# Editing a minibinder against an Enterococcus response regulator

The starting design is a helical minibinder of 66 residues that rests its third and fourth helices against a response regulator transcription factor from Enterococcus.

Target sequence, possibly a single domain: MRTEKILVVDDDAAVRRLIWKALQSTGILIYQSESIEKTKDIVSRVTFDLFILDDNLERDSDGYYLVQMIREKYPLVPIIFFSSKKEEEDIIAALEMGVDSYITKPFSLNVFKAQVIASLNRARMIRKQLNV

Starting binder: MSEKAKELLFEAARKYLKENGKDPDLVDSMSFDSYEDAITKLATKGLIGDKVFEALQKILTRRFFN

Co-folded model of the target and the binder:
């Protein structure tokens, strides 16, 4: 089985490092990005198994733009949103855009890790059934 | 990012490039904001492979989170 890769996109270095720490025991390579521009470059060169996105990067709508861009290339890859926004409308909009999970800050590192592993396991099962 | 951390990253990248028949000096044009940024940029540009990435990732955990 090839080494799995996750891309974390958040302009807050402390959040990116916290996610990095939470996932270290998984044996997965954690790529990091702080911007839309860097994310576009990385995604054009590297194939990912899961995306962890902040909904609010340079502007409030940047997370949704990233979801659209990723879904054009990766229709089945899990997308997890991290957000400090707790309004029902924000959560519903993200889910309707095609994110697979919405996590509000602050969050439990153990619960977050379990959600990531579960999402990867589901994606592995789907790929196996599709022979991809 | 410390000078020692930069030296570690460049040494790992140079070794990887030599082992894959590429010019080890390709890393000299790189600049980084942090160790995490450096690993990502090196990997994205193909200047380190997956095994090197994993090794550098483990070093980061020991140095920056312990």
């Amino acid at each position: 089985m090839r080494t799995e890769k996750i891309l974390v996109v958040d302009d807050d270095a402390a959040v990116r490092r916290l996610i990095w720490k939470a996932l270290q025991s998984t044996g997965i390579l954690i790529y990091q990005s702080e911007s839309i521009e860097k994310t576009k470059d990385i995604v054009s060169r590297v194939t990912f198994d899961l995306f962890i996105l902040d909904d609010n990067l340079e502007r409030d709508s940047d997370g949704y733009y990233l979801v659209q861009m990723i879904r054009e290339k990766y229709p089945l890859v899990p997308i997890i949103f991290f957000s400090s926004k707790k309004e029902e409308e924000d959560i519903i909009a993200a889910l309707e855009m095609g994110v697979d999970s919405y996590i509000t800050k602050p969050f439990s590192l153990n619960v977050f890790k379990a959600q990531v592993i579960a999402s990867l396991n589901r994606a592995r099962m789907i790929r196996k059934q599709l022979n991809v | 990012m410390s000078e020692k951390a930069k030296e570690l990253l460049f040494e790992a990248a140079r070794k990887y490039l030599k082992e894959n028949g590429k010019d080890p000096d390709l890393v000299d044009s790189m600049s980084f904001d942090s160790y995490e940024d450096a690993i990502t940029k090196l990997a994205t540009k193909g200047l380190i492979g997956d095994k090197v990435f994993e090794a550098l990732q483990k070093i980061l955990t020991r140095r920056f989170f312990n």

Every structure and binding outcome here is a prediction drawn from a modelled interface, not a measurement.

Binder helix 3 reaches from target Arg17 and Trp20 across Tyr31 to Ile42 and Arg45. Helix 4 covers the target strand around Leu29 and the helix bearing Trp20 and Gln24. This design is the current lead as we begin.

## 1. Ile39 to Phe, Asp50 to Asn

If the current lead acquires Ile39 to Phe and Asp50 to Asn, which way does predicted binding move?

Result: Sharply downward, most likely.

In the lead, Ile39 touches target Trp20 and Asp50 forms a salt bridge with target Lys5. The mutant has no reliable placement, so added bulk and lost charge are both only suspects.

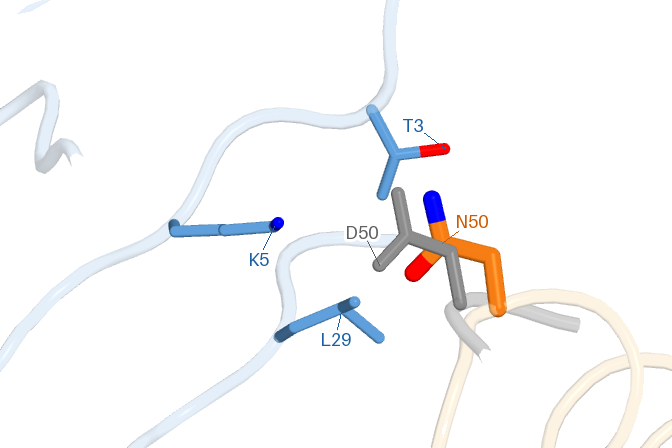
Asp50 to Asn, overlaid on the lead's pose near target Thr3, Lys5 and Leu29, with the old side chain gray, the new one orange and target residues blue. Throughout, dashed lines are the polar contacts of just the one model drawn; some don't hold up in repeat predictions, and the text doesn't count them.

## 2. Asp33 to Leu, Glu36 to Gln, Phe53 to Tyr, Leu60 to Tyr

What is your estimate: do these four edits strengthen, weaken or preserve binding?

Result: They weaken it greatly, by this prediction.

The lead's Glu36 pairs with target Arg17, and its Phe53 lies on target Leu29, Ile30 and Tyr31. Binder Asp33 sits near a like charge, target Glu34, while binder Leu60 has no steady partner. Any relief of repulsion seems outweighed, and the mutant's position is uncertain.

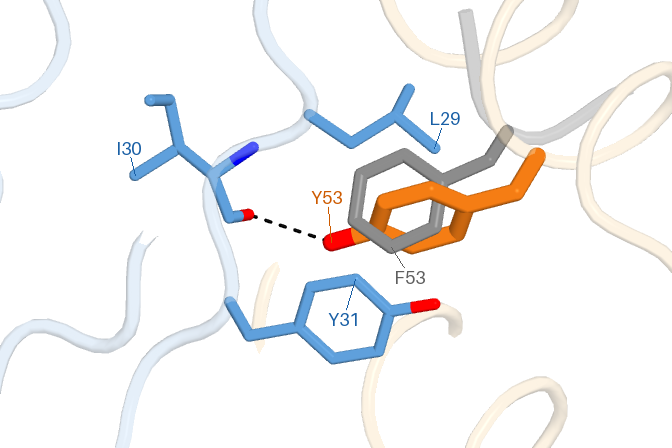
Phe53 to Tyr beside target Leu29, Ile30 and Tyr31.

## 3. Asp50 to Glu, Lys58 to Arg

How would you characterise the outcome of Asp50 to Glu with Lys58 to Arg?

Result: Impaired binding is predicted.

Both edits preserve charge, yet no dependable pose emerges. Since binder Lys58 only grazes target Gln24, suspicion falls on the longer acid, which may meet target Lys5 less neatly.

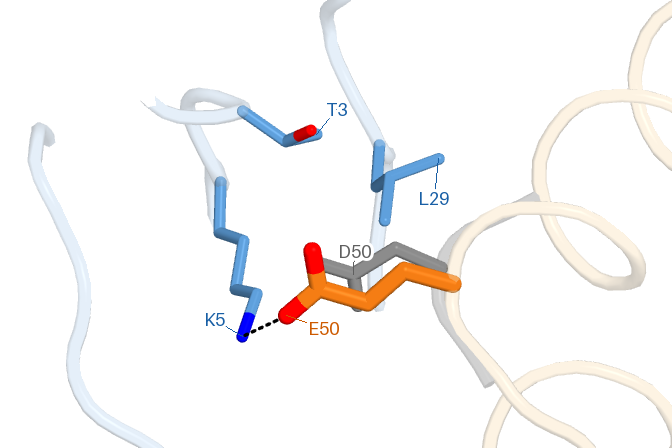
Asp50 to Glu near target Thr3, Lys5 and Leu29.

## 4. Phe10 to Arg, Glu36 to Ala

Is the mutant with Phe10 to Arg and Glu36 to Ala predicted to improve on the current lead?

Result: No, it is a large step backward.

Alanine cannot keep the salt bridge to target Arg17. Phe10, in binder helix 1, has no steady target contact, so a charge there might instead disturb the binder's fold. Without a trustworthy pose, the cause stays open.

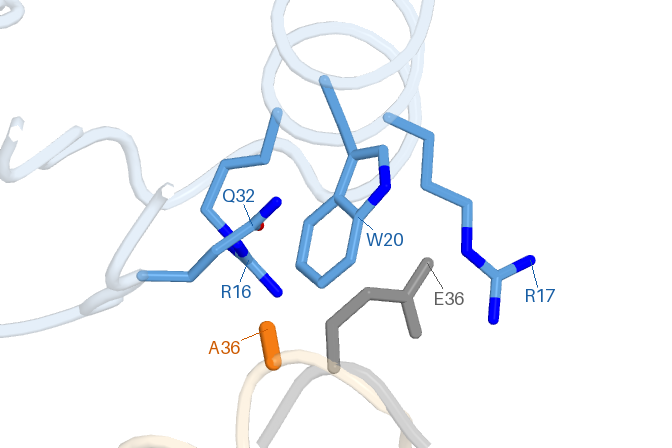
Glu36 to Ala, overlaid on the lead's pose near target Arg17, Trp20 and Gln32.

## 5. Phe53 to Tyr, Glu54 to Gln

Does Phe53 to Tyr with Glu54 to Gln favour binding or disfavour it?

Result: It strongly disfavours modelled binding.

Both original residues lean on target Leu29, and the mutant cannot be placed with confidence. Tyrosine adds a hydroxyl that needs room and a polar partner, and this stretch of strand may accommodate it poorly.

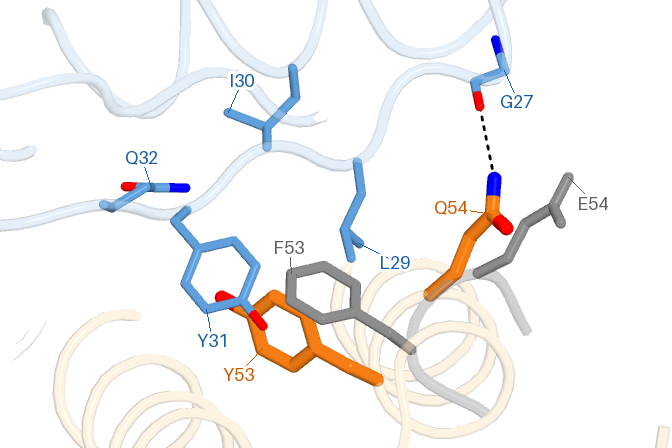
Phe53 to Tyr and Glu54 to Gln along target Leu29, Ile30 and Tyr31.

## 6. Asp33 to Asn, Thr44 to Gln, Asp50 to Ile, Gln57 to Ser

Does a mutant carrying these four edits enhance binding?

Result: No, it greatly reduces predicted binding.

The lead's Gln57 hydrogen bonds to the backbone of target Ile28 and Ile30, a reach probably beyond serine. The edits also remove the acid facing target Lys5 and lengthen the side chain against target Ile42, Arg45 and Val46. No clear pose remains to separate these effects.

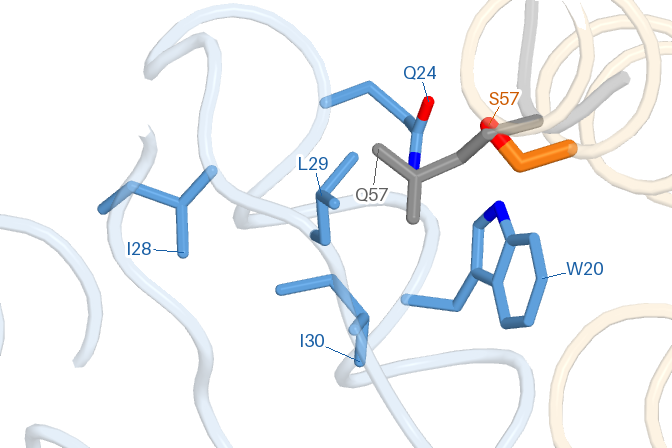
Gln57 to Ser, overlaid on the lead's pose near target Trp20, Gln24, Ile28 and Ile30.

## 7. Ala43 to Val, Asp50 to Thr

Suppose the lead takes on Ala43 to Val and Asp50 to Thr: where does computed binding go?

Result: Far downward, most likely.

Binder Ala43 sits against target Tyr31, where a branched side chain may crowd the ring. Threonine also gives up the charge that pairs with target Lys5. Both explanations are inferences, as the mutant's placement is unresolved.

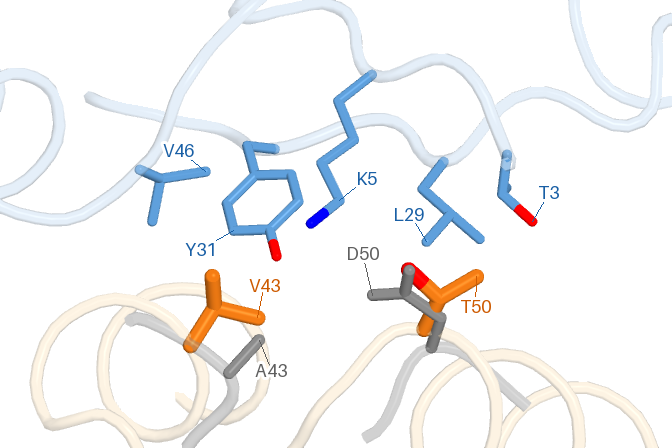
Asp50 to Thr and Ala43 to Val, overlaid on the lead's pose near target Lys5, Leu29 and Tyr31.

## 8. Asp37 to Trp, Thr40 to Leu, Phe53 to Val, Glu54 to Leu

Would you expect these edits to strengthen, weaken or preserve binding?

Result: They weaken it severely, by the computed estimate.

In the lead, Asp37 pairs with target Lys38, and Thr40 hydrogen bonds to the backbone of target Gln32. Their replacement side chains cannot reproduce those links, and the other edits reshape the cover over target Leu29. No convincing pose results.

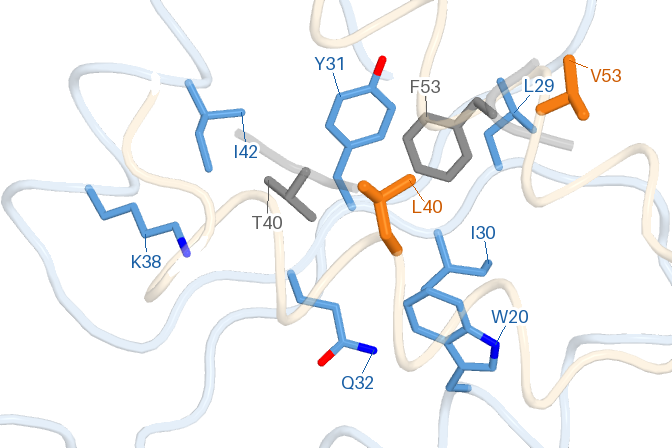
Thr40 to Leu and Phe53 to Val, overlaid on the lead's pose near target Leu29, Tyr31, Gln32 and Ile42.

## 9. Phe53 to Tyr, Glu54 to Met

How would you describe the effect of Phe53 to Tyr with Glu54 to Met?

Result: Badly impaired binding, as modelled.

Methionine should suit target Leu29 chemically, yet the mutant finds no secure position. Every mutant carrying binder Tyr53 fares poorly, which implicates the tyrosine, although it is never tested alone.

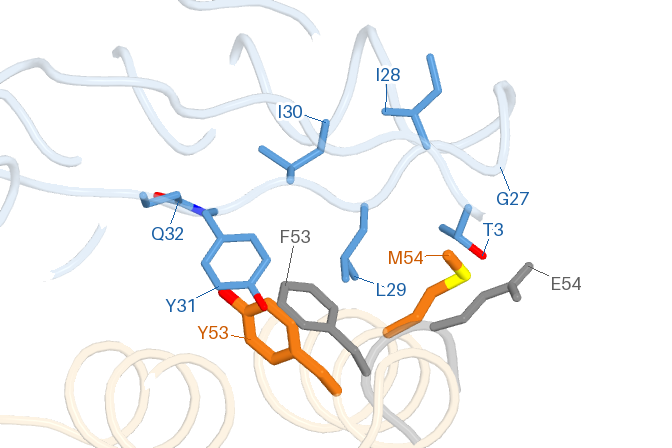
Phe53 to Tyr and Glu54 to Met beside target Gly27, Leu29 and Tyr31.

## 10. Ile39 to Val, Thr40 to Val

Is Ile39 to Val with Thr40 to Val predicted to be an improvement?

Result: No, a step backward, so the starting design remains the lead.

Valine mimics threonine's shape but has no hydroxyl to offer the backbone of target Gln32. Shortening binder Ile39 may also loosen its contact with target Trp20. The pose is too uncertain to confirm either idea.

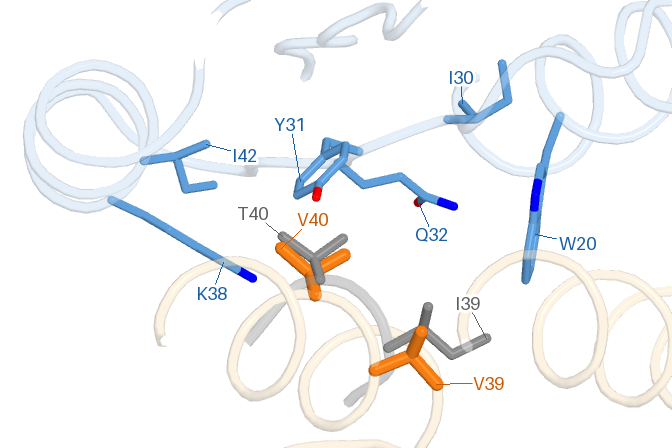
Thr40 to Val and Ile39 to Val near target Trp20, Tyr31 and Gln32.

## 11. Tyr35 to Pro, Thr44 to Val

Do Tyr35 to Pro and Thr44 to Val favour binding or disfavour it?

Result: They favour predicted binding, and both carry forward.

Binder Thr44 touches target Ile42, Arg45 and Val46. Valine trades the last for target Tyr31, and its methyl may suit this largely nonpolar patch better than a hydroxyl. Binder Thr61 also gains contact with target Trp20. Neither residue at binder position 35 makes steady contact here, though proline often suits the start of a helix, so either edit could contribute.

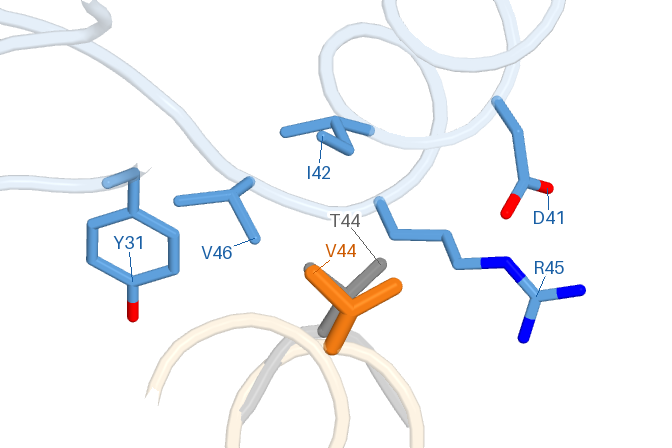
Thr44 to Val among target Tyr31, Ile42, Arg45 and Val46.

## 12. Glu36 to Leu, Glu54 to Asp

Does Glu36 to Leu with Glu54 to Asp enhance binding?

Result: No, it reduces modelled binding.

Binder Leu36 keeps contact with target Gln32 but loses target Trp20 and the salt bridge to Arg17. Binder Asp54 still meets target Leu29, with its charge on a shorter arm. The pair seems to give up contacts without offering anything in return.

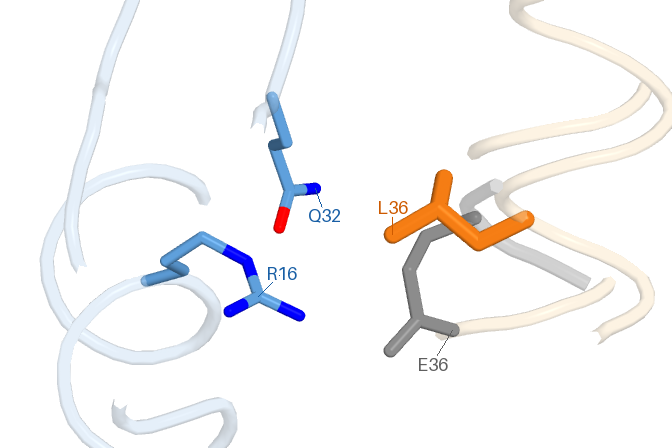
Glu36 to Leu near target Arg16 and Gln32, with the old binder overlaid on the new pose.

## 13. Glu36 to Gly, Glu54 to Leu

If the current lead acquires Glu36 to Gly and Glu54 to Leu, which way does predicted binding move?

Result: Upward, most likely, and both edits are kept.

Binder Gly36 only brushes target Trp20 and Gln32, so the salt bridge to target Arg17 appears dispensable. Binder Leu54 keeps target Leu29 and adds Gly27, plausibly a better match than an acid for a nonpolar surface. Neither edit earns sole credit, and the same leucine does not rescue mutant 8.

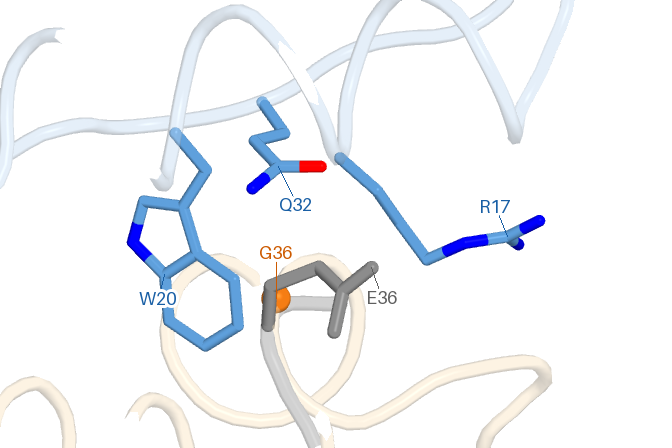
Glu36 to Gly near target Arg17, Trp20 and Gln32.

## 14. Glu11 to Lys, Asp25 to Ser, Phe53 to Ala, Thr61 to Tyr

What is your best guess: do these edits strengthen, weaken or preserve binding?

Result: They strengthen it, by this prediction, and all four join the lead.

Where binder Thr61 touches target Gln24, tyrosine spreads across target Trp20, Lys21 and Gln24. Binder Ala53 retains only target Leu29, so a ring there is apparently unnecessary. Binder positions 11 and 25 make no steady target contact.

Elsewhere, binder Gln57 gains target Leu29, binder Asp50 shifts its packing from that leucine to target Thr3, binder Ile39 leaves target Trp20, and binder Asp37 escapes the like charge of target Glu34. The binder may be settling differently, with no single edit isolated as the cause.

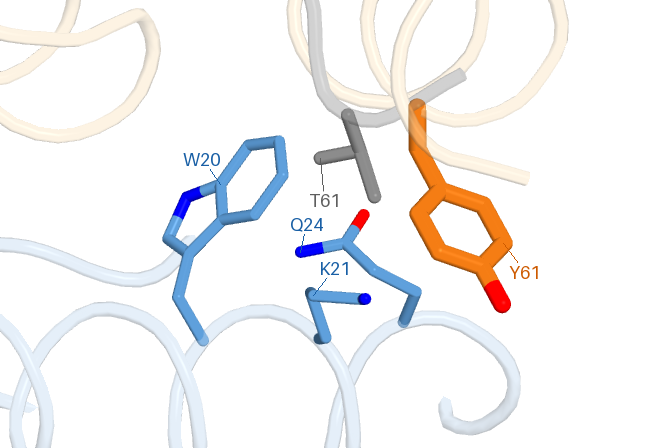
Thr61 to Tyr against target Trp20, Lys21 and Gln24.

## 15. Ser34 to Leu, Tyr61 to Ser

How would you characterise the outcome of Ser34 to Leu with Tyr61 to Ser?

Result: Predicted binding is about unchanged, and the lead stays.

Binder Ser61 keeps target Trp20 and Gln24 but loses Lys21. In the binder's loop, Leu34 skims target Ala13 and Arg16 instead of Gln32, while binder Asp37 switches its salt bridge from target Lys38 to Arg16. Either the tyrosine ring matters little or these changes compensate.

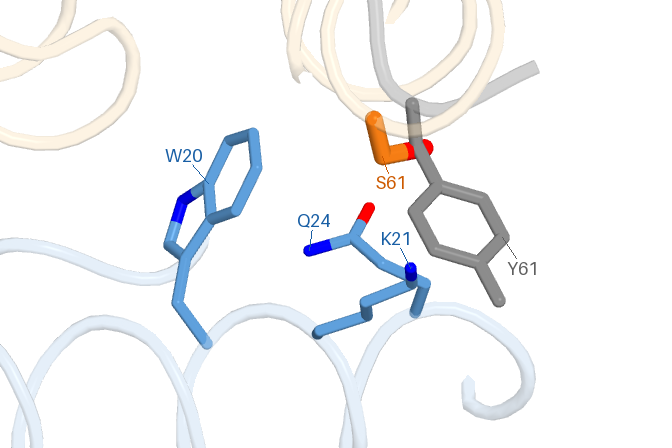
Tyr61 to Ser against target Trp20, Lys21 and Gln24.

## 16. Ala53 to Met, Leu54 to Ile

Is Ala53 to Met with Leu54 to Ile predicted to improve on the current lead?

Result: No, it is a step backward.

Methionine adds target Tyr31, and isoleucine firms up light contacts with target Gly27 and Leu29. However, binder Asp50 loses its salt bridge to target Lys5, binder Gln57 loses its hydrogen bond to target Gln24, and binder Asp33 and Asp37 approach target Glu34. Local packing may come at the expense of the wider fit.

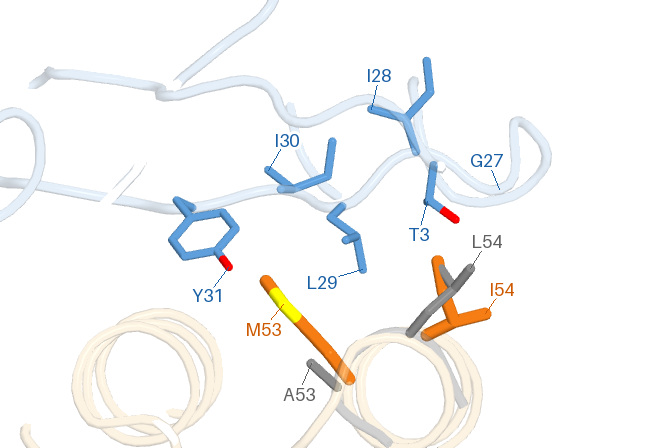
Leu54 to Ile and Ala53 to Met along target Gly27, Leu29 and Tyr31.

## 17. Ala53 to Glu, Tyr61 to Ala

Does Ala53 to Glu with Tyr61 to Ala favour binding or disfavour it?

Result: It disfavours computed binding, and neither edit is kept.

Binder Glu53 gains a hydrogen bond to target Tyr31 but brings a charge beside target Leu29. Binder Ala61 loses target Lys21, binder Pro35 slips off target Trp20, which it touches in the lead, and binder Asp37 again nears target Glu34. Those costs may outweigh the new bond.

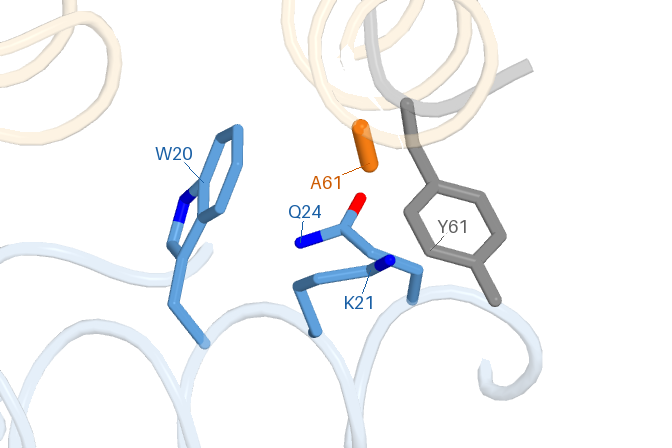
Tyr61 to Ala against target Trp20, Lys21 and Gln24.

## What this target wants

The best design is mutant 14, predicted to bind far better than the start and with a confidently modelled interface. It carries Glu11 to Lys, Asp25 to Ser, Tyr35 to Pro, Glu36 to Gly, Thr44 to Val, Phe53 to Ala, Glu54 to Leu and Thr61 to Tyr.

Final binder: MSEKAKELLFKAARKYLKENGKDPSLVDSMSFDSPGDAITKLAVKGLIGDKVALALQKILYRRFFN

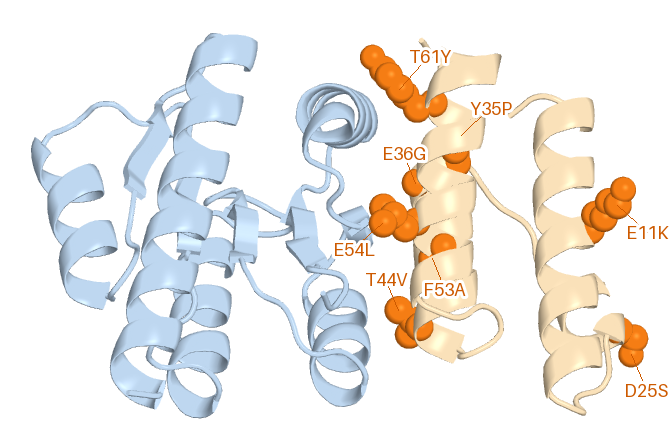
The final complex, with the target pale blue, the binder pale orange and side chains that differ from the start as orange spheres.

Because edits always come in groups, preferences at single positions are inferences. The predictions favour keeping the binder's polar anchors: Asp50 for target Lys5, Thr40 for the backbone of target Gln32, and Gln57 for the backbone of target Ile28 and Ile30. Binder Asp37 seems best near a positive partner and away from target Glu34.

Between these anchors, they favour compact nonpolar side chains: binder Ala43 and Val44 around target Tyr31, and binder Ala53, with Leu54 alongside, at target Leu29. Binder Pro35, Tyr61 and Phe65 cover the target helix from Arg17 to Gln24, although Ser61 is tolerated in a binder that also has Leu34.

They disfavour replacing binder Asp50, removing the hydroxyl at position 40, or putting tyrosine, methionine or glutamate at position 53. Above all, the predictions argue against extra packing that displaces the polar anchors.